Client: How does a nanobody grip a site where greasy side chains sit among charged ones and backbone groups need hydrogen-bond partners? My target is the ferredoxin subunit of 3-phenylpropionate/cinnamic acid dioxygenase from Planctomycetia.

Target: MNDLNEPTDENYDFMHAAQVGEVGEGKGISLRLNGHVIGLFHSNGKHFAISDFCPHQGAQLTGGYVEDGVVMCPWHAWKFRLCDGAWADSPKSPLRCPTYPVRILGEEIQIGIPRDQ

Starting nanobody: EVQLVESGGGVVQPGGSLRLSCAASGFTFSDEFMYWYRQAAGIERELIASIFTPRIINYVDSVKGRFTISRDNSENTMYLQMNSLRAEDTGLYYCAKEGDDDVVILGSVKNMKYWGQGTLVTVSS

Structure prediction before any mutation:
Amino acid sequence: MNDLNEPTDENYDFMHAAQVGEVGEGKGISLRLNGHVIGLFHSNGKHFAISDFCPHQGAQLTGGYVEDGVVMCPWHAWKFRLCDGAWADSPKSPLRCPTYPVRILGEEIQIGIPRDQ
Amino acid sequence: EVQLVESGGGVVQPGGSLRLSCAASGFTFSDEFMYWYRQAAGIERELIASIFTPRIINYVDSVKGRFTISRDNSENTMYLQMNSLRAEDTGLYYCAKEGDDDVVILGSVKNMKYWGQGTLVTVSS
Repeated sequence: MNDLNEPTDENYDFMHAAQVGEVGEGKGISLRLNGHVIGLFHSNGKHFAISDFCPHQGAQLTGGYVEDGVVMCPWHAWKFRLCDGAWADSPKSPLRCPTYPVRILGEEIQIGIPRDQ
Repeated sequence: EVQLVESGGGVVQPGGSLRLSCAASGFTFSDEFMYWYRQAAGIERELIASIFTPRIINYVDSVKGRFTISRDNSENTMYLQMNSLRAEDTGLYYCAKEGDDDVVILGSVKNMKYWGQGTLVTVSS
């Protein structure tokens, strides 16, 4: 068994993003992490990280409404699923938000940032 | 070195207009969120508007519909067009940006590392 090629650890730099409790239920904060602008959201007891730019016209999603694992873009009310970034009304559409892995270590919320090529 | 220089402040009557400029140097202007803050006498600085691209813009409610933030990346300059000015808009206006740390919560006054000297706006009847 060779675990040295596990994609998760080799594909991402996990960075401290926030303390547990810093993002309230139904809320999001906007972060710049190593050049990436990311919305960190808290919904239904889980944390999600997606690009903060709505793929429709670029509105910041952290200014939108969050309910039941979905964020509504503040400009045109387009809804995106926090778990995979999919456009909720048309999940097969290529119009989706990039997502980032999230992990909790003790009191830290960490976000995986793709390594530079 | 990062430098931010505001200009365009002055004295106007209520209902008047002013256009502020923030000339920026010492960093890649087009890659940065830029902010306008204001400070009335005796109170803390307050964020009033932010811009990342010409389309990614936010305002606080008290200035929505009256103020327009914009930027010209070829001139490294951010602008604030202020219309329908009111007495409560009187204050010192600053442009600001966050530092270059790898991790930053965007839009928080505590993360603003660079400030201009400010330009005074006085709205008086």

Consultant: All structures and binding outcomes here are computed predictions, not measurements. Numbering runs sequentially along each chain, without an antibody scheme. The binder's CDR3 loop hydrogen-bonds through its backbone to target S30, R32 and N34. In CDR1, E32 forms a salt bridge with target R32, while F33 joins CDR2's F52 and I56 against target F53.

Client: What do D102F and V104Q do in CDR3?

Consultant: Binder D102 and V104 pair backbones with target N34 and R32 respectively, and V104 also rests against R32. The variant ranks far worse than the start. It has no reliable pose, so new contacts are unknown. Backbone bonds may depend on side chains that shape the loop.

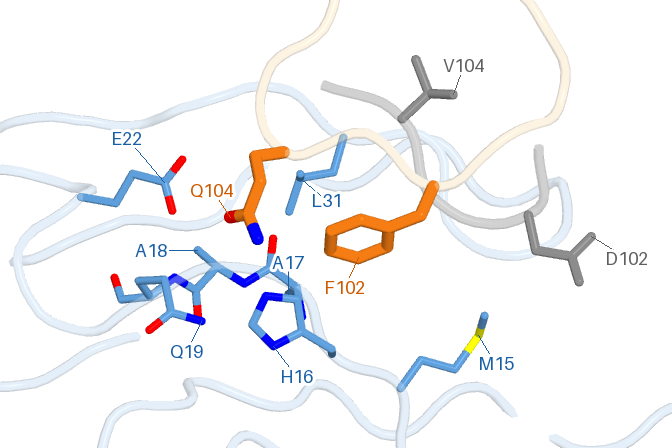
D102F and V104Q overlaid on the earlier pose, with old side chains gray, new ones orange, and target residues, including H16, E22 and L31, blue. Only one of the repeated predictions is pictured each time, with dashes for its possible hydrogen bonds; some don't hold up in repeat predictions, and the text doesn't count them.

Client: And R55E with V103D?

Consultant: In CDR2, R55 grazes target Q57 and W75; in CDR3, V103 lies against target L33. By the model, this variant is far less likely to bind, and its placement is uncertain. A carboxylate beside leucine could be costly, as could the charge reversal at 55.

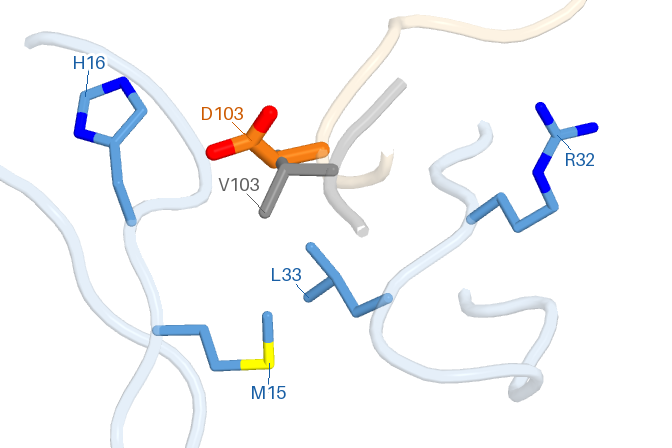
V103D beside target M15, H16, R32 and L33.

Client: What about G99N and D102L?

Consultant: These CDR3 residues make backbone bonds to target R32 and N34 respectively. The pair ranks far worse, with no dependable pose. Glycine allows bends that other residues resist, so loop strain is one possibility.

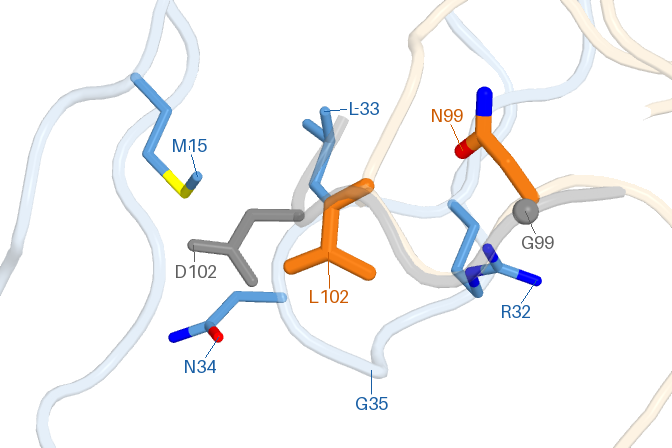
G99N and D102L on the earlier pose, near target R32, L33 and N34.

Client: How do N58Y and E98D fare?

Consultant: CDR2's N58 hydrogen-bonds to target Q60, while CDR3's E98 has no lasting contact. Binding becomes far less likely, by the model, which cannot place the variant confidently. Tyrosine may be too long to replace the amide's bond.

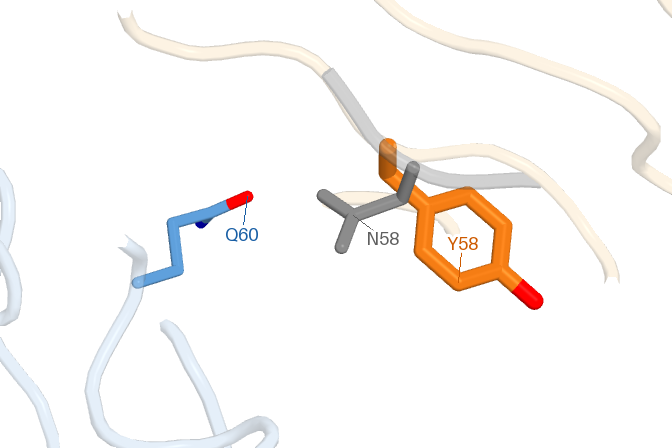
N58Y beside target Q60.

Client: Suppose the changes are D31N and D102K?

Consultant: D31 in CDR1 has no regular target partner; D102 bonds to target N34's backbone. This ranks far worse, without a settled pose. Every D102 replacement so far accompanies a large drop, hinting that aspartate supports the loop, though none comes alone.

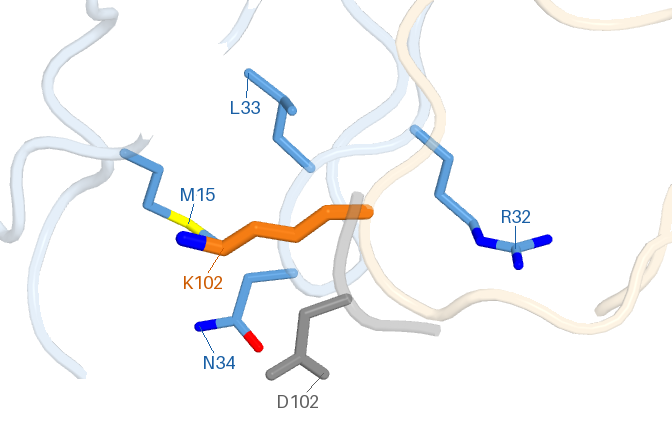
D102K on the earlier pose, near target R32, L33 and N34.

Client: What happens with I56V and I57T in CDR2?

Consultant: Binder I56 touches target F53, G58 and Q60, while I57 makes no steady contact. The variant ranks better and becomes the running best, carrying both changes forward. V56 keeps only the Q60 contact, and T57 gains none. The contacts don't explain the improvement, and neither change can take sole credit.

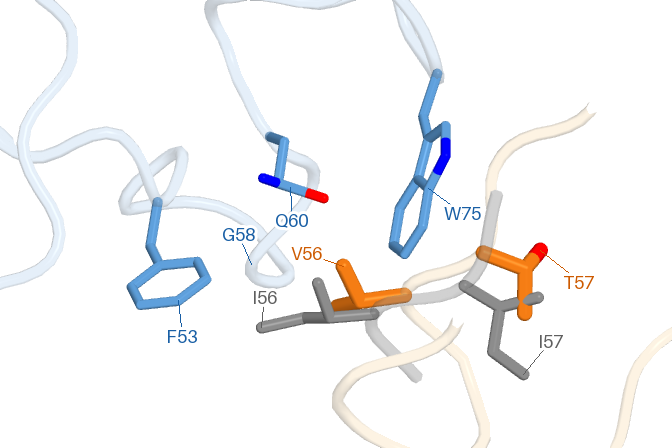
I56V and I57T with target F53, G58, Q60 and W75.

Client: How about D102T with L106S?

Consultant: Binder D102 pairs with target N34. L106, also in CDR3, pairs backbones with target S30 and nestles against S30, L31 and R32. Against the new running best, this ranks far worse, and no trustworthy pose emerges. Serine probably cannot replace leucine's packing, although losing D102 may also matter.

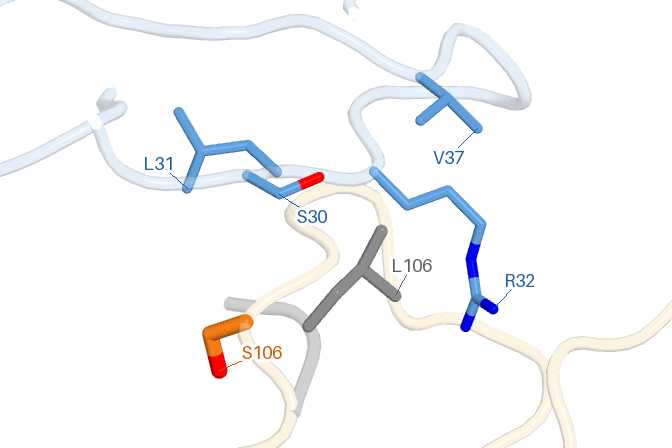
L106S on the earlier pose, with target S30, L31, R32 and V37.

Client: And F52W with I105L?

Consultant: Binder F52 meets target F53, and CDR3's I105 covers target I29 and L31. The model finds this variant far less likely to bind and leaves its position unresolved. Both changes preserve hydrophobic character, which suggests that ring size or branching matters too.

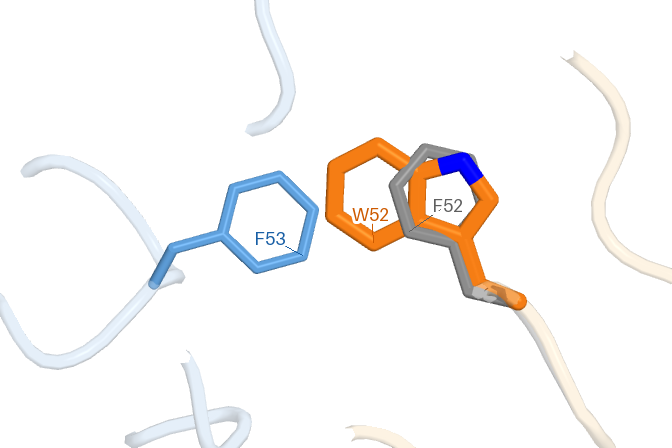
F52W on the earlier pose, beside target F53.

Client: What comes of R55G and V56I?

Consultant: In the running best, R55 hydrogen-bonds to target Q57 and leans on W75, while V56 touches target Q60. The variant ranks worse. G55 has no steady contact, and I56 reaches target F53 and G58. Losing arginine's interactions may outweigh that packing, or valine may simply suit position 56 better.

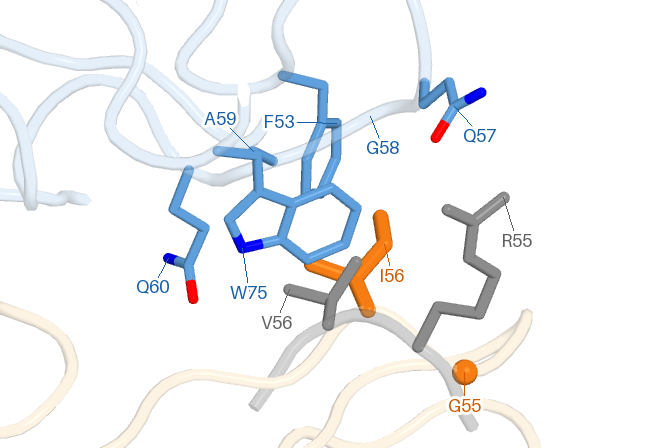
R55G and V56I with target F53, Q57, G58, Q60 and W75.

Client: What about V56Y and D100W?

Consultant: Binder V56 sits against target Q60, and CDR3's D100 brushes target R32. Together the changes rank far worse, giving no credible pose. Either large ring might crowd the interface or distort its loop.

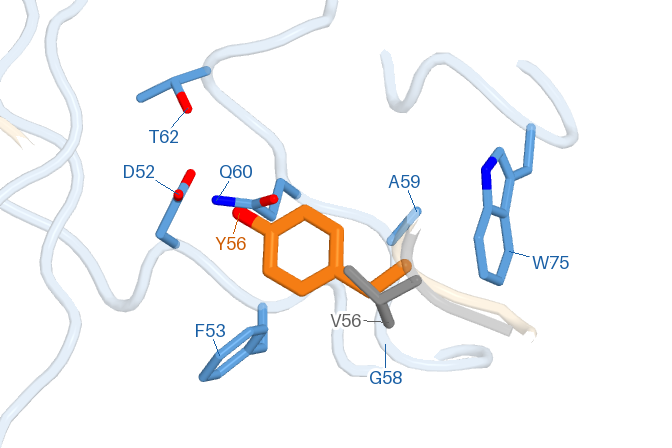
V56Y on the earlier pose, near target F53, G58, Q60 and W75.

Client: And V56S with E98K?

Consultant: Binder V56 contacts target Q60, while E98 now just reaches target R32. This variant is far less likely to bind, by the model, and its contacts are uncertain. Serine offers less nonpolar surface, and lysine could repel the target's arginine.

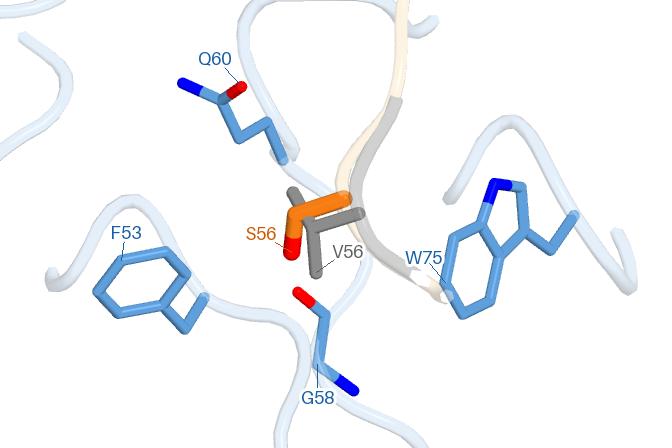
V56S on the earlier pose, with target F53, G58, Q60 and W75.

Client: How does F52D with V104L compare?

Consultant: Binder F52 packs against target F53; V104 both touches and pairs backbones with target R32. The ranking is far worse, with no clear placement. Trading an aromatic ring for a charge plausibly spoils packing, and leucine favors an extended backbone less than valine does.

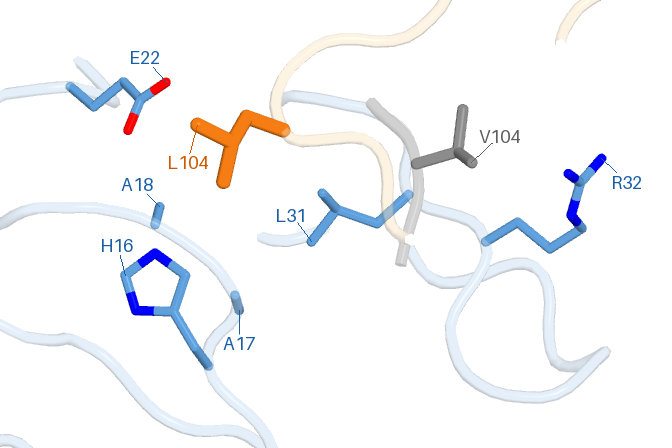
V104L on the earlier pose, near target H16, E22, L31 and R32.

Client: What do G99E and V104Y give?

Consultant: Both original binder residues hold target R32 through backbone bonds. By the model, binding is far less likely, and the pose is unreliable. Glutamate could attract arginine in principle, but these larger side chains may disturb the loop's fit.

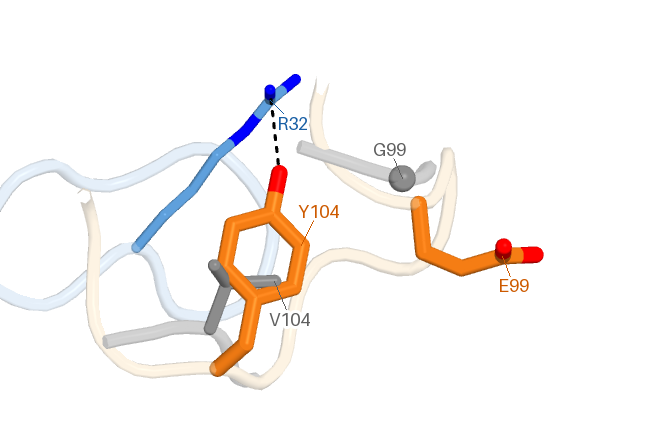
G99E and V104Y around target R32.

Client: And two serines, N58S and V104S?

Consultant: Binder N58 bonds to target Q60, and V104 lies along target R32. The variant ranks far worse and lacks a convincing pose. Serine may fall short of Q60 at one position and lack valine's packing and strand preference at the other.

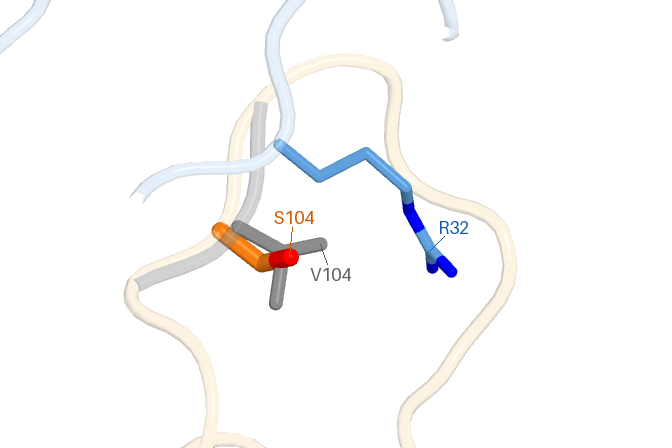
V104S beside target R32.

Client: What about V103Y and I105R?

Consultant: Binder V103 touches target L33, and I105 touches target I29 and L31. This variant is more likely to bind, by the model, so both changes enter the running best. Y103 spreads across target H16, A17, L31 and L33 and hydrogen-bonds to A17's backbone. R105 retains isoleucine's contacts and adds a salt bridge to target E22. Either could help, since each combines packing surface with a polar tip.

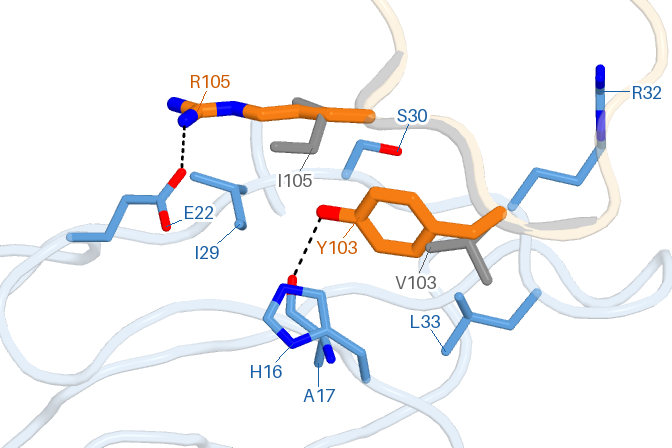
V103Y and I105R with target H16, A17, E22, I29 and L33.

Client: How do R105I and N111S fare?

Consultant: Binder R105 bridges to target E22 and rests on I29 and L31; N111 in CDR3 has no persistent contact. The variant ranks better, and the running best takes both changes. I105 touches target L31, S111 has no steady partner, and binder L106 regains contact with target V37. The salt bridge therefore looks dispensable, pointing to Y103 for the earlier gain, though an indirect effect of S111 cannot be separated out.

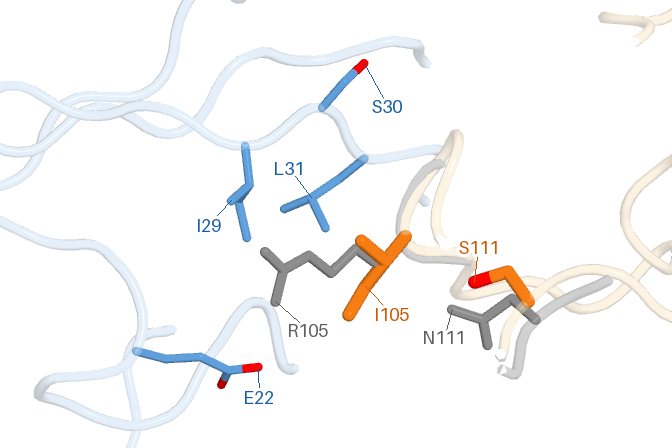
R105I and N111S with target E22, I29, S30 and L31.

Client: And R55Y with L106Q?

Consultant: Binder R55 now only skims target Q57 and W75. L106 pairs backbones with target S30 and contacts S30, L31, R32 and V37. This ranks far worse, with no firm pose. A polar amide probably suits leucine's largely nonpolar seat poorly, though tyrosine may contribute.

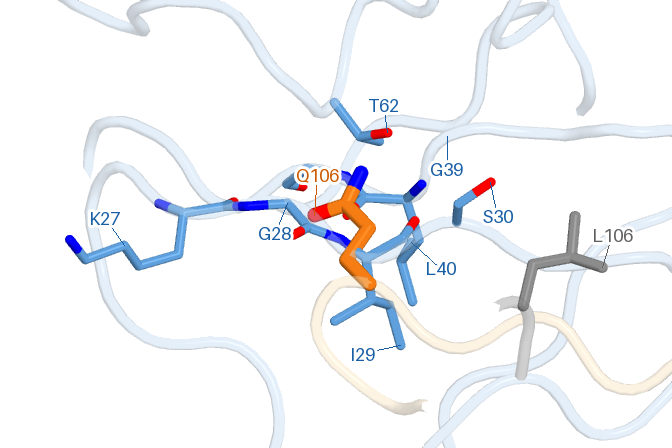
L106Q on the earlier pose, near target I29, S30 and F41.

Client: Which design is best overall?

Consultant: The one carrying I56V, I57T, V103Y and N111S. It ranks far better than the start and has a confidently predicted interface.

Its sequence: EVQLVESGGGVVQPGGSLRLSCAASGFTFSDEFMYWYRQAAGIERELIASIFTPRVTNYVDSVKGRFTISRDNSENTMYLQMNSLRAEDTGLYYCAKEGDDDYVILGSVKSMKYWGQGTLVTVSS

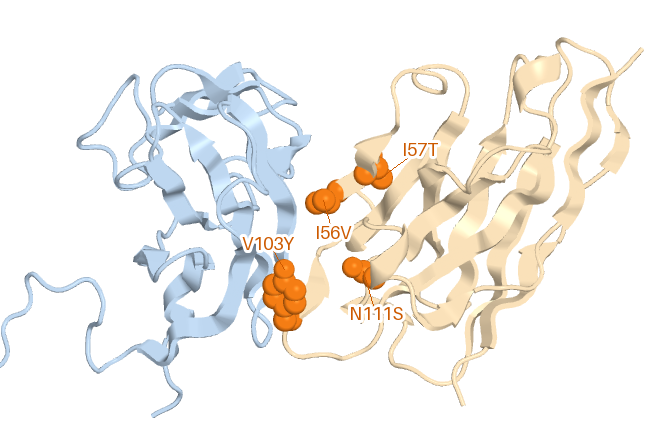
The final complex, target pale blue and binder pale orange, with side chains that differ from the start as orange spheres.

Client: So what does this target want from a binder?

Consultant: The predictions favor a CDR3 whose backbone bonds to target S30, R32 and N34, keeping flexible G99, D102, branched V104 and hydrophobic L106. They favor tyrosine at binder 103, covering target L31 and L33 while reaching A17's backbone. Position 105 accommodates isoleucine or arginine, both touching target L31. Elsewhere, aromatic F33 and F52 meet target F53, while compact V56 and N58's amide engage target Q60.

They disfavor replacing binder R55 or D102, polar substitutes at 52, 56, 104 and 106, aspartate at 103, and extra bulk at 52, 56, 58, 99 and 104. Because the changes come in pairs, each single-position preference remains an inference.